User: My target is carboxy-S-adenosyl-L-methionine synthase from Campylobacter fetus subsp. fetus, and my starting design is a 70-residue helical minibinder.

Target: MRDEVFKRPIKKQFEFDESVVSVFDDMVSRSVPYYCDVQALISLILSKNLSPNAKVFDLGCSTATTLLEIFKLRSDLSLNGVDSSEAMIKTARNRSLAYLANLNLYVSDILDFDFSGSDAVILNYTLQFIRPIKREEFIKKIYSNLKSGGIFIFSEKLVYEDKKLTLDMIEIYENYKHSQGYSKFEIAQKRQALENILIPYSENENKELCLNAGFKSVETIFKWANFATFIAFK

Starting binder: MTYEERLEYLRREFREAAREAGSAEELADSFFDRVPDSLIDLLIDLREQTDDEKEREFFGFLQWWYVFNR

Where does the binder sit?

Model: Its fourth helix lies along a largely hydrophobic target surface that includes Phe16, Phe24, Tyr125 and Phe129, while acidic residues on its third helix meet target Arg131. All structures and outcomes here are computed predictions, not measurements.

User: Good or bad for binding: Ser23 to Arg with Asp41 to Trp?

Model: Bad, by a large predicted margin. Binder Ser23, in a loop, only grazes target Phe14, and Asp41, on helix 3, rests against target Ile197. The variant cannot be placed reliably on the target, so no new contacts explain the drop. Added bulk may be the trouble, but neither edit can be blamed alone.

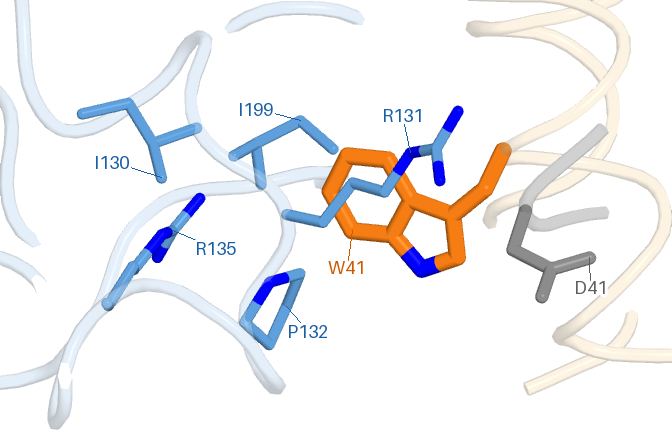
Asp41 to Trp near target Ile130, Arg131 and Pro132, with the old binder overlaid on the new pose, the old side chain gray, the new one orange and target residues blue. Only one of the repeated predictions is pictured each time, with dashes for its possible hydrogen bonds; the discussion ignores those that don't recur across predictions.

User: True or false: Arg70 to Leu would boost the binder's affinity for the target.

Model: False; predicted affinity stays level. The binder's terminal arginine skims target Phe185, Gln189 and Lys190. Leucine settles against target Ile187 and Arg191, hydrogen bonding to the latter through its backbone. Binder Arg47 loses its hydrogen bond to target Ser84, which may offset the gain.

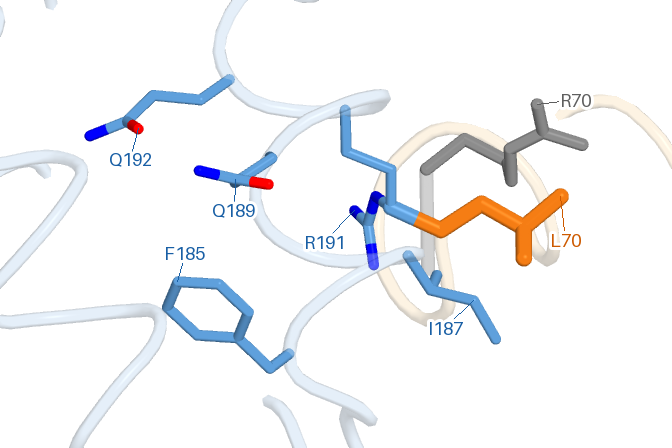
Arg70 to Leu beside target Phe185, Ile187 and Arg191.

User: Does Glu16 to Tyr cost us anything in binding?

Model: No cost; predicted binding holds. This helix 1 glutamate has no lasting target contact, whereas tyrosine lies against target Arg8 and hydrogen bonds to it. The added contact brings no clear benefit, so the starting design remains the running best.

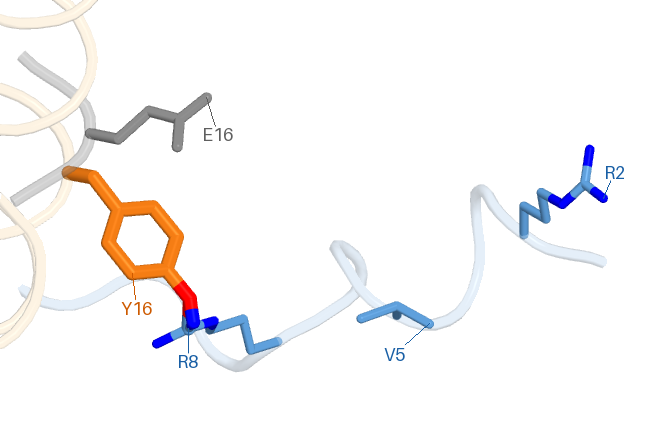
Glu16 to Tyr with target Arg2, Val5 and Arg8.

User: Does Phe58 to Trp undermine what the running best already does well?

Model: No, it builds on it, with slightly better predicted binding. On helix 4, phenylalanine contacts target Phe14, Glu15 and Phe16. Tryptophan keeps those partners, reaches target Val20 and hydrogen bonds to the backbone of target Phe14. Its larger ring carries an NH donor that phenylalanine lacks, which plausibly helps. The edit is carried forward.

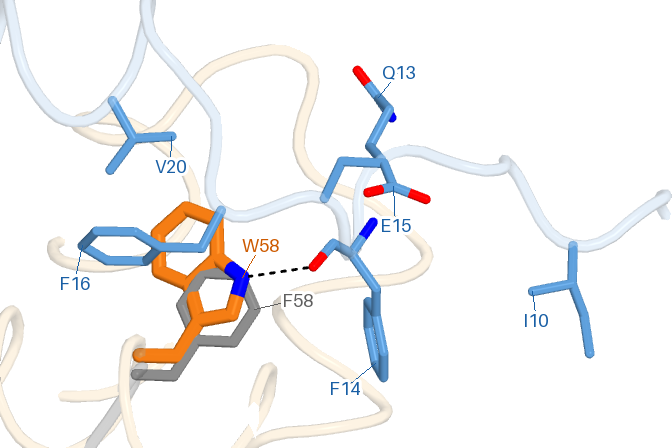
Phe58 to Trp among target Phe14, Glu15, Phe16 and Val20.

User: Verdict on Asp41 to Thr with Trp65 to Phe?

Model: Neutral in the prediction. Threonine keeps aspartate's contact with target Ile197 and adds Ala193. On helix 4, Trp65 only brushes target Val23, Met27 and Tyr182, while the smaller phenylalanine sits against Met27. The binder also shifts, trading contacts elsewhere, and neither edit is kept.

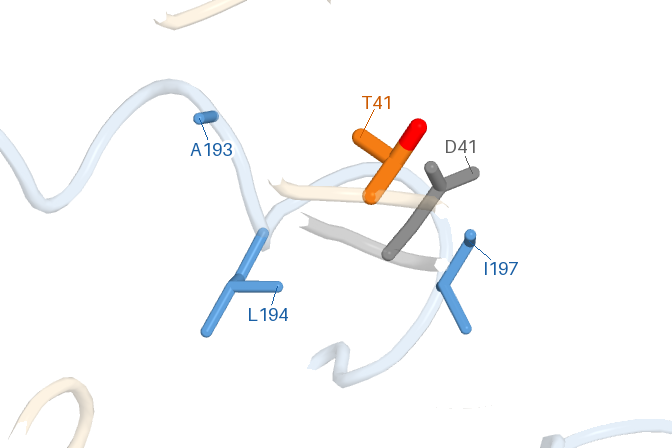
Asp41 to Thr next to target Ala193, Leu194 and Ile197.

User: Give a verdict on Val67 to Ile: tighter, looser, or same binding?

Model: Same, as modelled. This helix 4 valine touches target Phe129 and Leu198; isoleucine, in a shifted pose, touches Gln128 and Phe129. The backbone hydrogen bond to target Lys157 survives. An extra carbon seems tolerated without being useful, so valine stays.

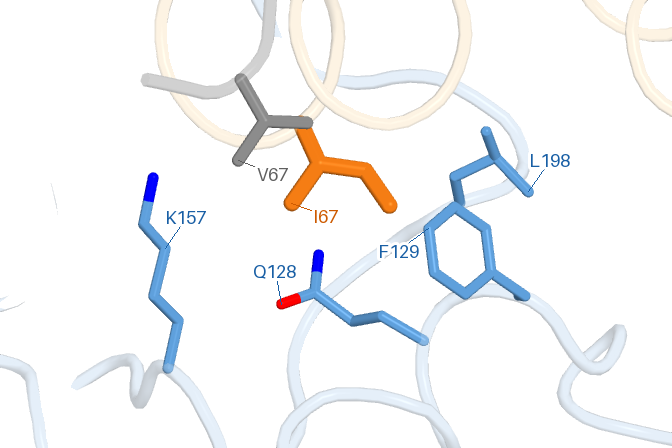
Val67 to Ile with target Gln128, Phe129, Lys157 and Leu198.

User: Good or bad for binding: Gln63 to Met with Trp64 to Glu?

Model: Neither good nor bad, by prediction. On helix 4, methionine retains glutamine's contact with target Phe129 and adds Leu198. Trp64 nestles among target Phe24, Met27, Val28, Tyr125 and Phe129, of which glutamate keeps only Phe24 and Phe129. A charge in such oily surroundings is usually costly. Methionine or the accompanying shift in pose might compensate, but the contacts don't settle it. Neither edit is kept.

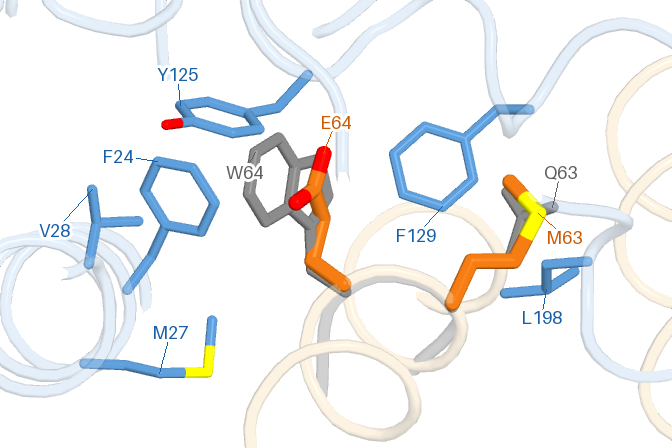
Gln63 to Met and Trp64 to Glu among target Phe24, Tyr125, Phe129 and Leu198.

User: True or false: Asp37 to Glu with Trp58 to Phe would boost affinity.

Model: False; computed affinity stays level. On helix 3, Asp37 touches target Leu194, while the longer glutamate hydrogen bonds to target Asn196 as the binder shifts. Phenylalanine gives up tryptophan's hydrogen bond to target Phe14. The effects may cancel, and the running best is unchanged.

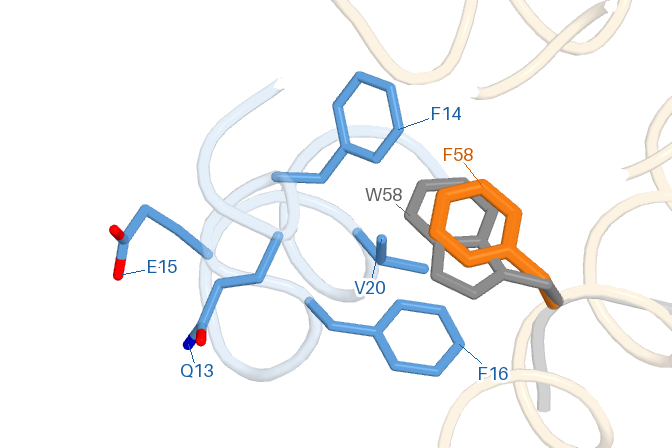
Trp58 to Phe beside target Phe14, Phe16 and Val20.

User: Does Asp37 to Tyr cost us any binding?

Model: No cost; modelled binding holds. Where aspartate meets only target Leu194, the broad tyrosine ring also lies along Lys190 and Arg191 and hydrogen bonds to the Lys190 backbone. The pose moves and some contacts from binder helices 1 and 2 are lost, perhaps evening things out. Aspartate stays.

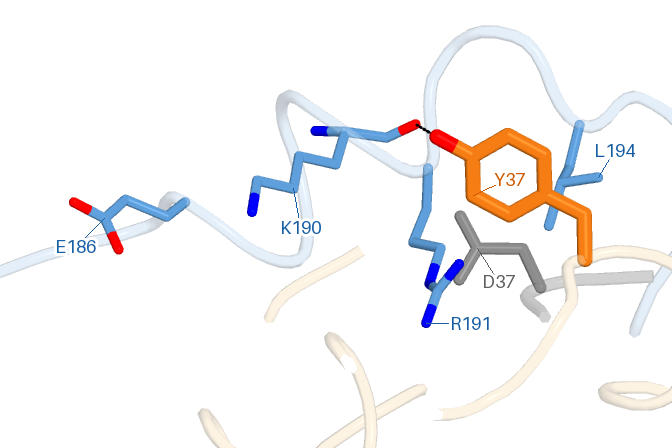
Asp37 to Tyr with target Lys190, Arg191 and Leu194.

User: Does Arg70 to Ile undermine the running best?

Model: No, it keeps pace in the prediction. Arginine makes glancing contact with target Phe185 and Arg191. In a shifted pose, isoleucine leans on target Lys190, Ala193 and Leu194, and its backbone hydrogen bonds to Lys177. As with leucine, more packing at the binder's tip earns no clear advantage, and the edit is dropped.

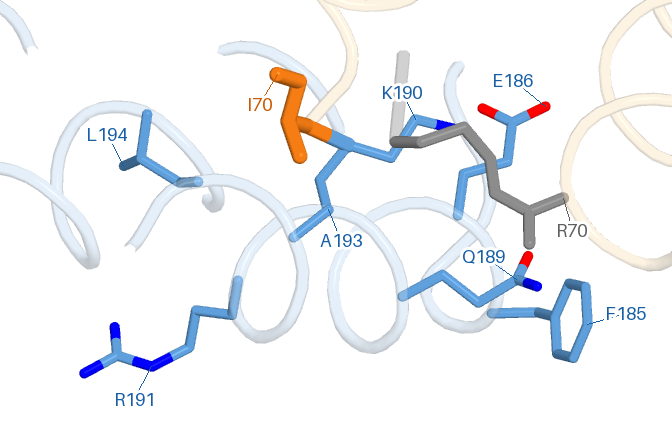
Arg70 to Ile near target Lys190, Ala193 and Leu194.

User: Verdict on Tyr66 to His with Asn69 to Ala?

Model: Beneficial, with a large predicted gain. Near the end of helix 4, Tyr66 has no stable target partner. Histidine fits against target Leu194 and Leu198 and hydrogen bonds to the Leu194 backbone, while its own backbone bonds to target Arg191. Alanine keeps asparagine's contacts with target Met27 and Tyr182, but loses Phe185 and the hydrogen bond to Tyr182.

A compact polar ring may fit better here, and alanine generally favors helices, but the credit cannot be divided. Both edits join Trp58 in the running best.

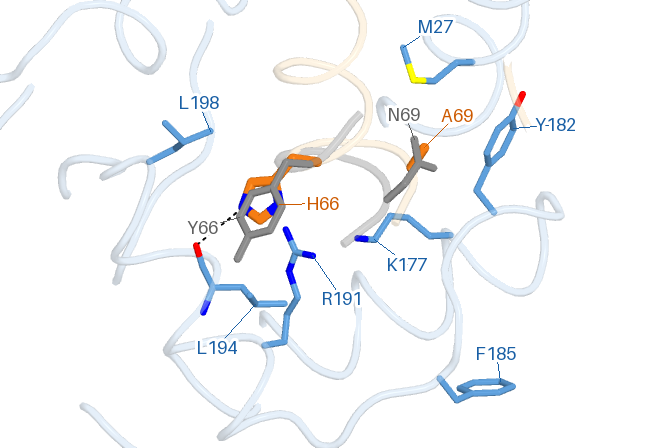
Tyr66 to His and Asn69 to Ala among target Met27, Tyr182, Arg191, Leu194 and Leu198.

User: Asp45 to Gln: tighter, looser, or same binding?

Model: Same, by prediction. This helix 3 aspartate forms a salt bridge with target Arg131, and uncharged glutamine simply rests against that arginine. This particular charge pair appears dispensable, though the edit is not adopted.

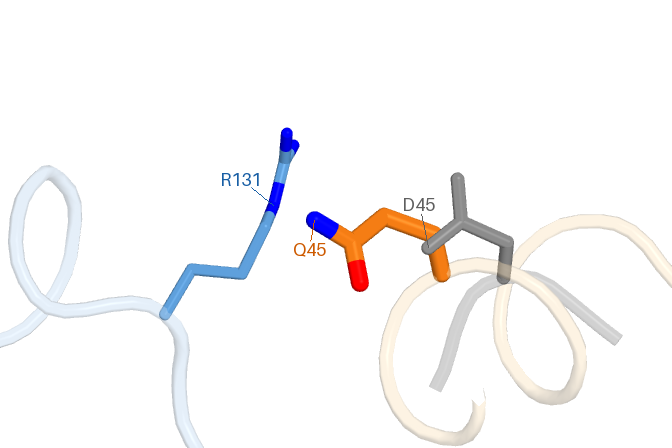
Asp45 to Gln beside target Arg131.

User: Good or bad for binding: Phe68 to Leu?

Model: Bad, and the predicted loss is large. On helix 4, phenylalanine sits among target Val32, Tyr125, Lys157 and Phe227. Leucine loses Lys157 but keeps the others, retains the backbone hydrogen bond to target Ser31 and adds another to Tyr173. Those modest changes hardly explain the drop; possibly a flat aromatic ring fills this pocket better than a branched chain. Phenylalanine stays.

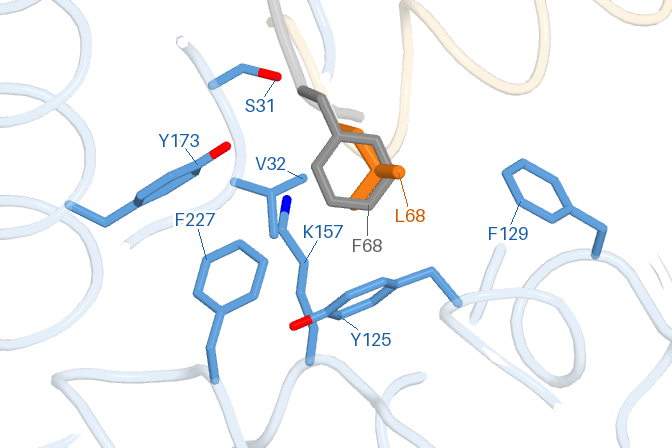
Phe68 to Leu among target Val32, Tyr125, Lys157 and Phe227.

User: True or false: Ala21 to Tyr would boost affinity.

Model: False; expected affinity stays level. This loop alanine grazes target Phe14, and tyrosine only skims target Lys11 and Gln13. The larger side chain seems to find no pocket, and it is not kept.

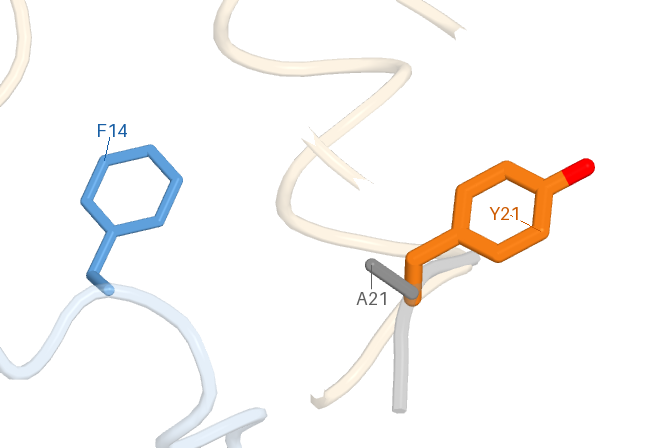
Ala21 to Tyr near target Phe14.

User: Does Trp58 to Phe, on its own, cost us anything?

Model: Yes, predicted binding weakens. Phenylalanine still touches target Phe14, Glu15, Phe16 and Val20, but cannot hydrogen bond to the Phe14 backbone. That supports a role for tryptophan's NH. In the earlier paired variant, Glu37 or the different pose may have masked its loss. Tryptophan stays.

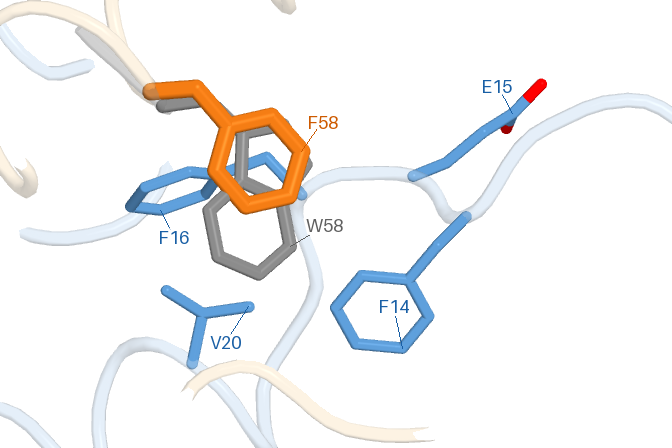
Trp58 to Phe with target Phe14, Glu15, Phe16 and Val20.

User: Does Glu53 to Gln undermine what the running best does well?

Model: No, it builds on it slightly in the prediction. Early in helix 4, glutamate sits close to target Glu86, another negative charge. Glutamine keeps that contact, presumably without the repulsion, and hydrogen bonds to the backbone of target Ser84. The edit is kept.

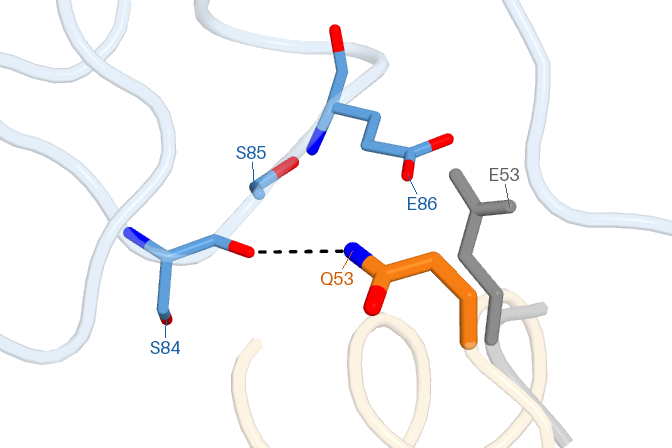
Glu53 to Gln beside target Ser84, Ser85 and Glu86.

User: Which design is best overall?

Model: The one combining Glu53 to Gln, Phe58 to Trp, Tyr66 to His and Asn69 to Ala. It is predicted to bind far better than the start, with a confidently modelled interface.

Final binder: MTYEERLEYLRREFREAAREAGSAEELADSFFDRVPDSLIDLLIDLREQTDDQKEREWFGFLQWWHVFAR

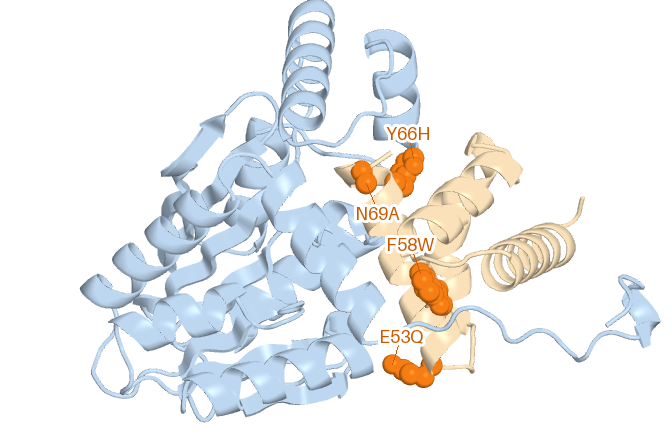
The whole final complex, with the target pale blue, the binder pale orange and side chains that differ from the start as orange spheres.

User: What does this target want from a binder?

Model: The predictions favor an interface carried by binder helix 4. They prefer tryptophan at 58, combining packing with a hydrogen bond to the target Phe14 backbone, and phenylalanine at 68, against target Val32, Tyr125 and Phe227. The largest gain comes from His66 and Ala69 as a pair, facing target Leu194 and Tyr182 respectively. Neutral, polar Gln53 is slightly favored beside target Glu86.

Binder Phe61, Trp64 and Val67 cover the hydrophobic middle of the site, although 61 is untested, 67 accepts isoleucine and 64 tolerates glutamate alongside Met63.

The predictions argue against leucine at 68, phenylalanine at 58, a negative charge at 53, and Arg23 combined with Trp41. They show no clear reward for the side chains tried at binder positions 16, 21, 37 and 70, so extra contacts alone are a poor reason to keep an edit.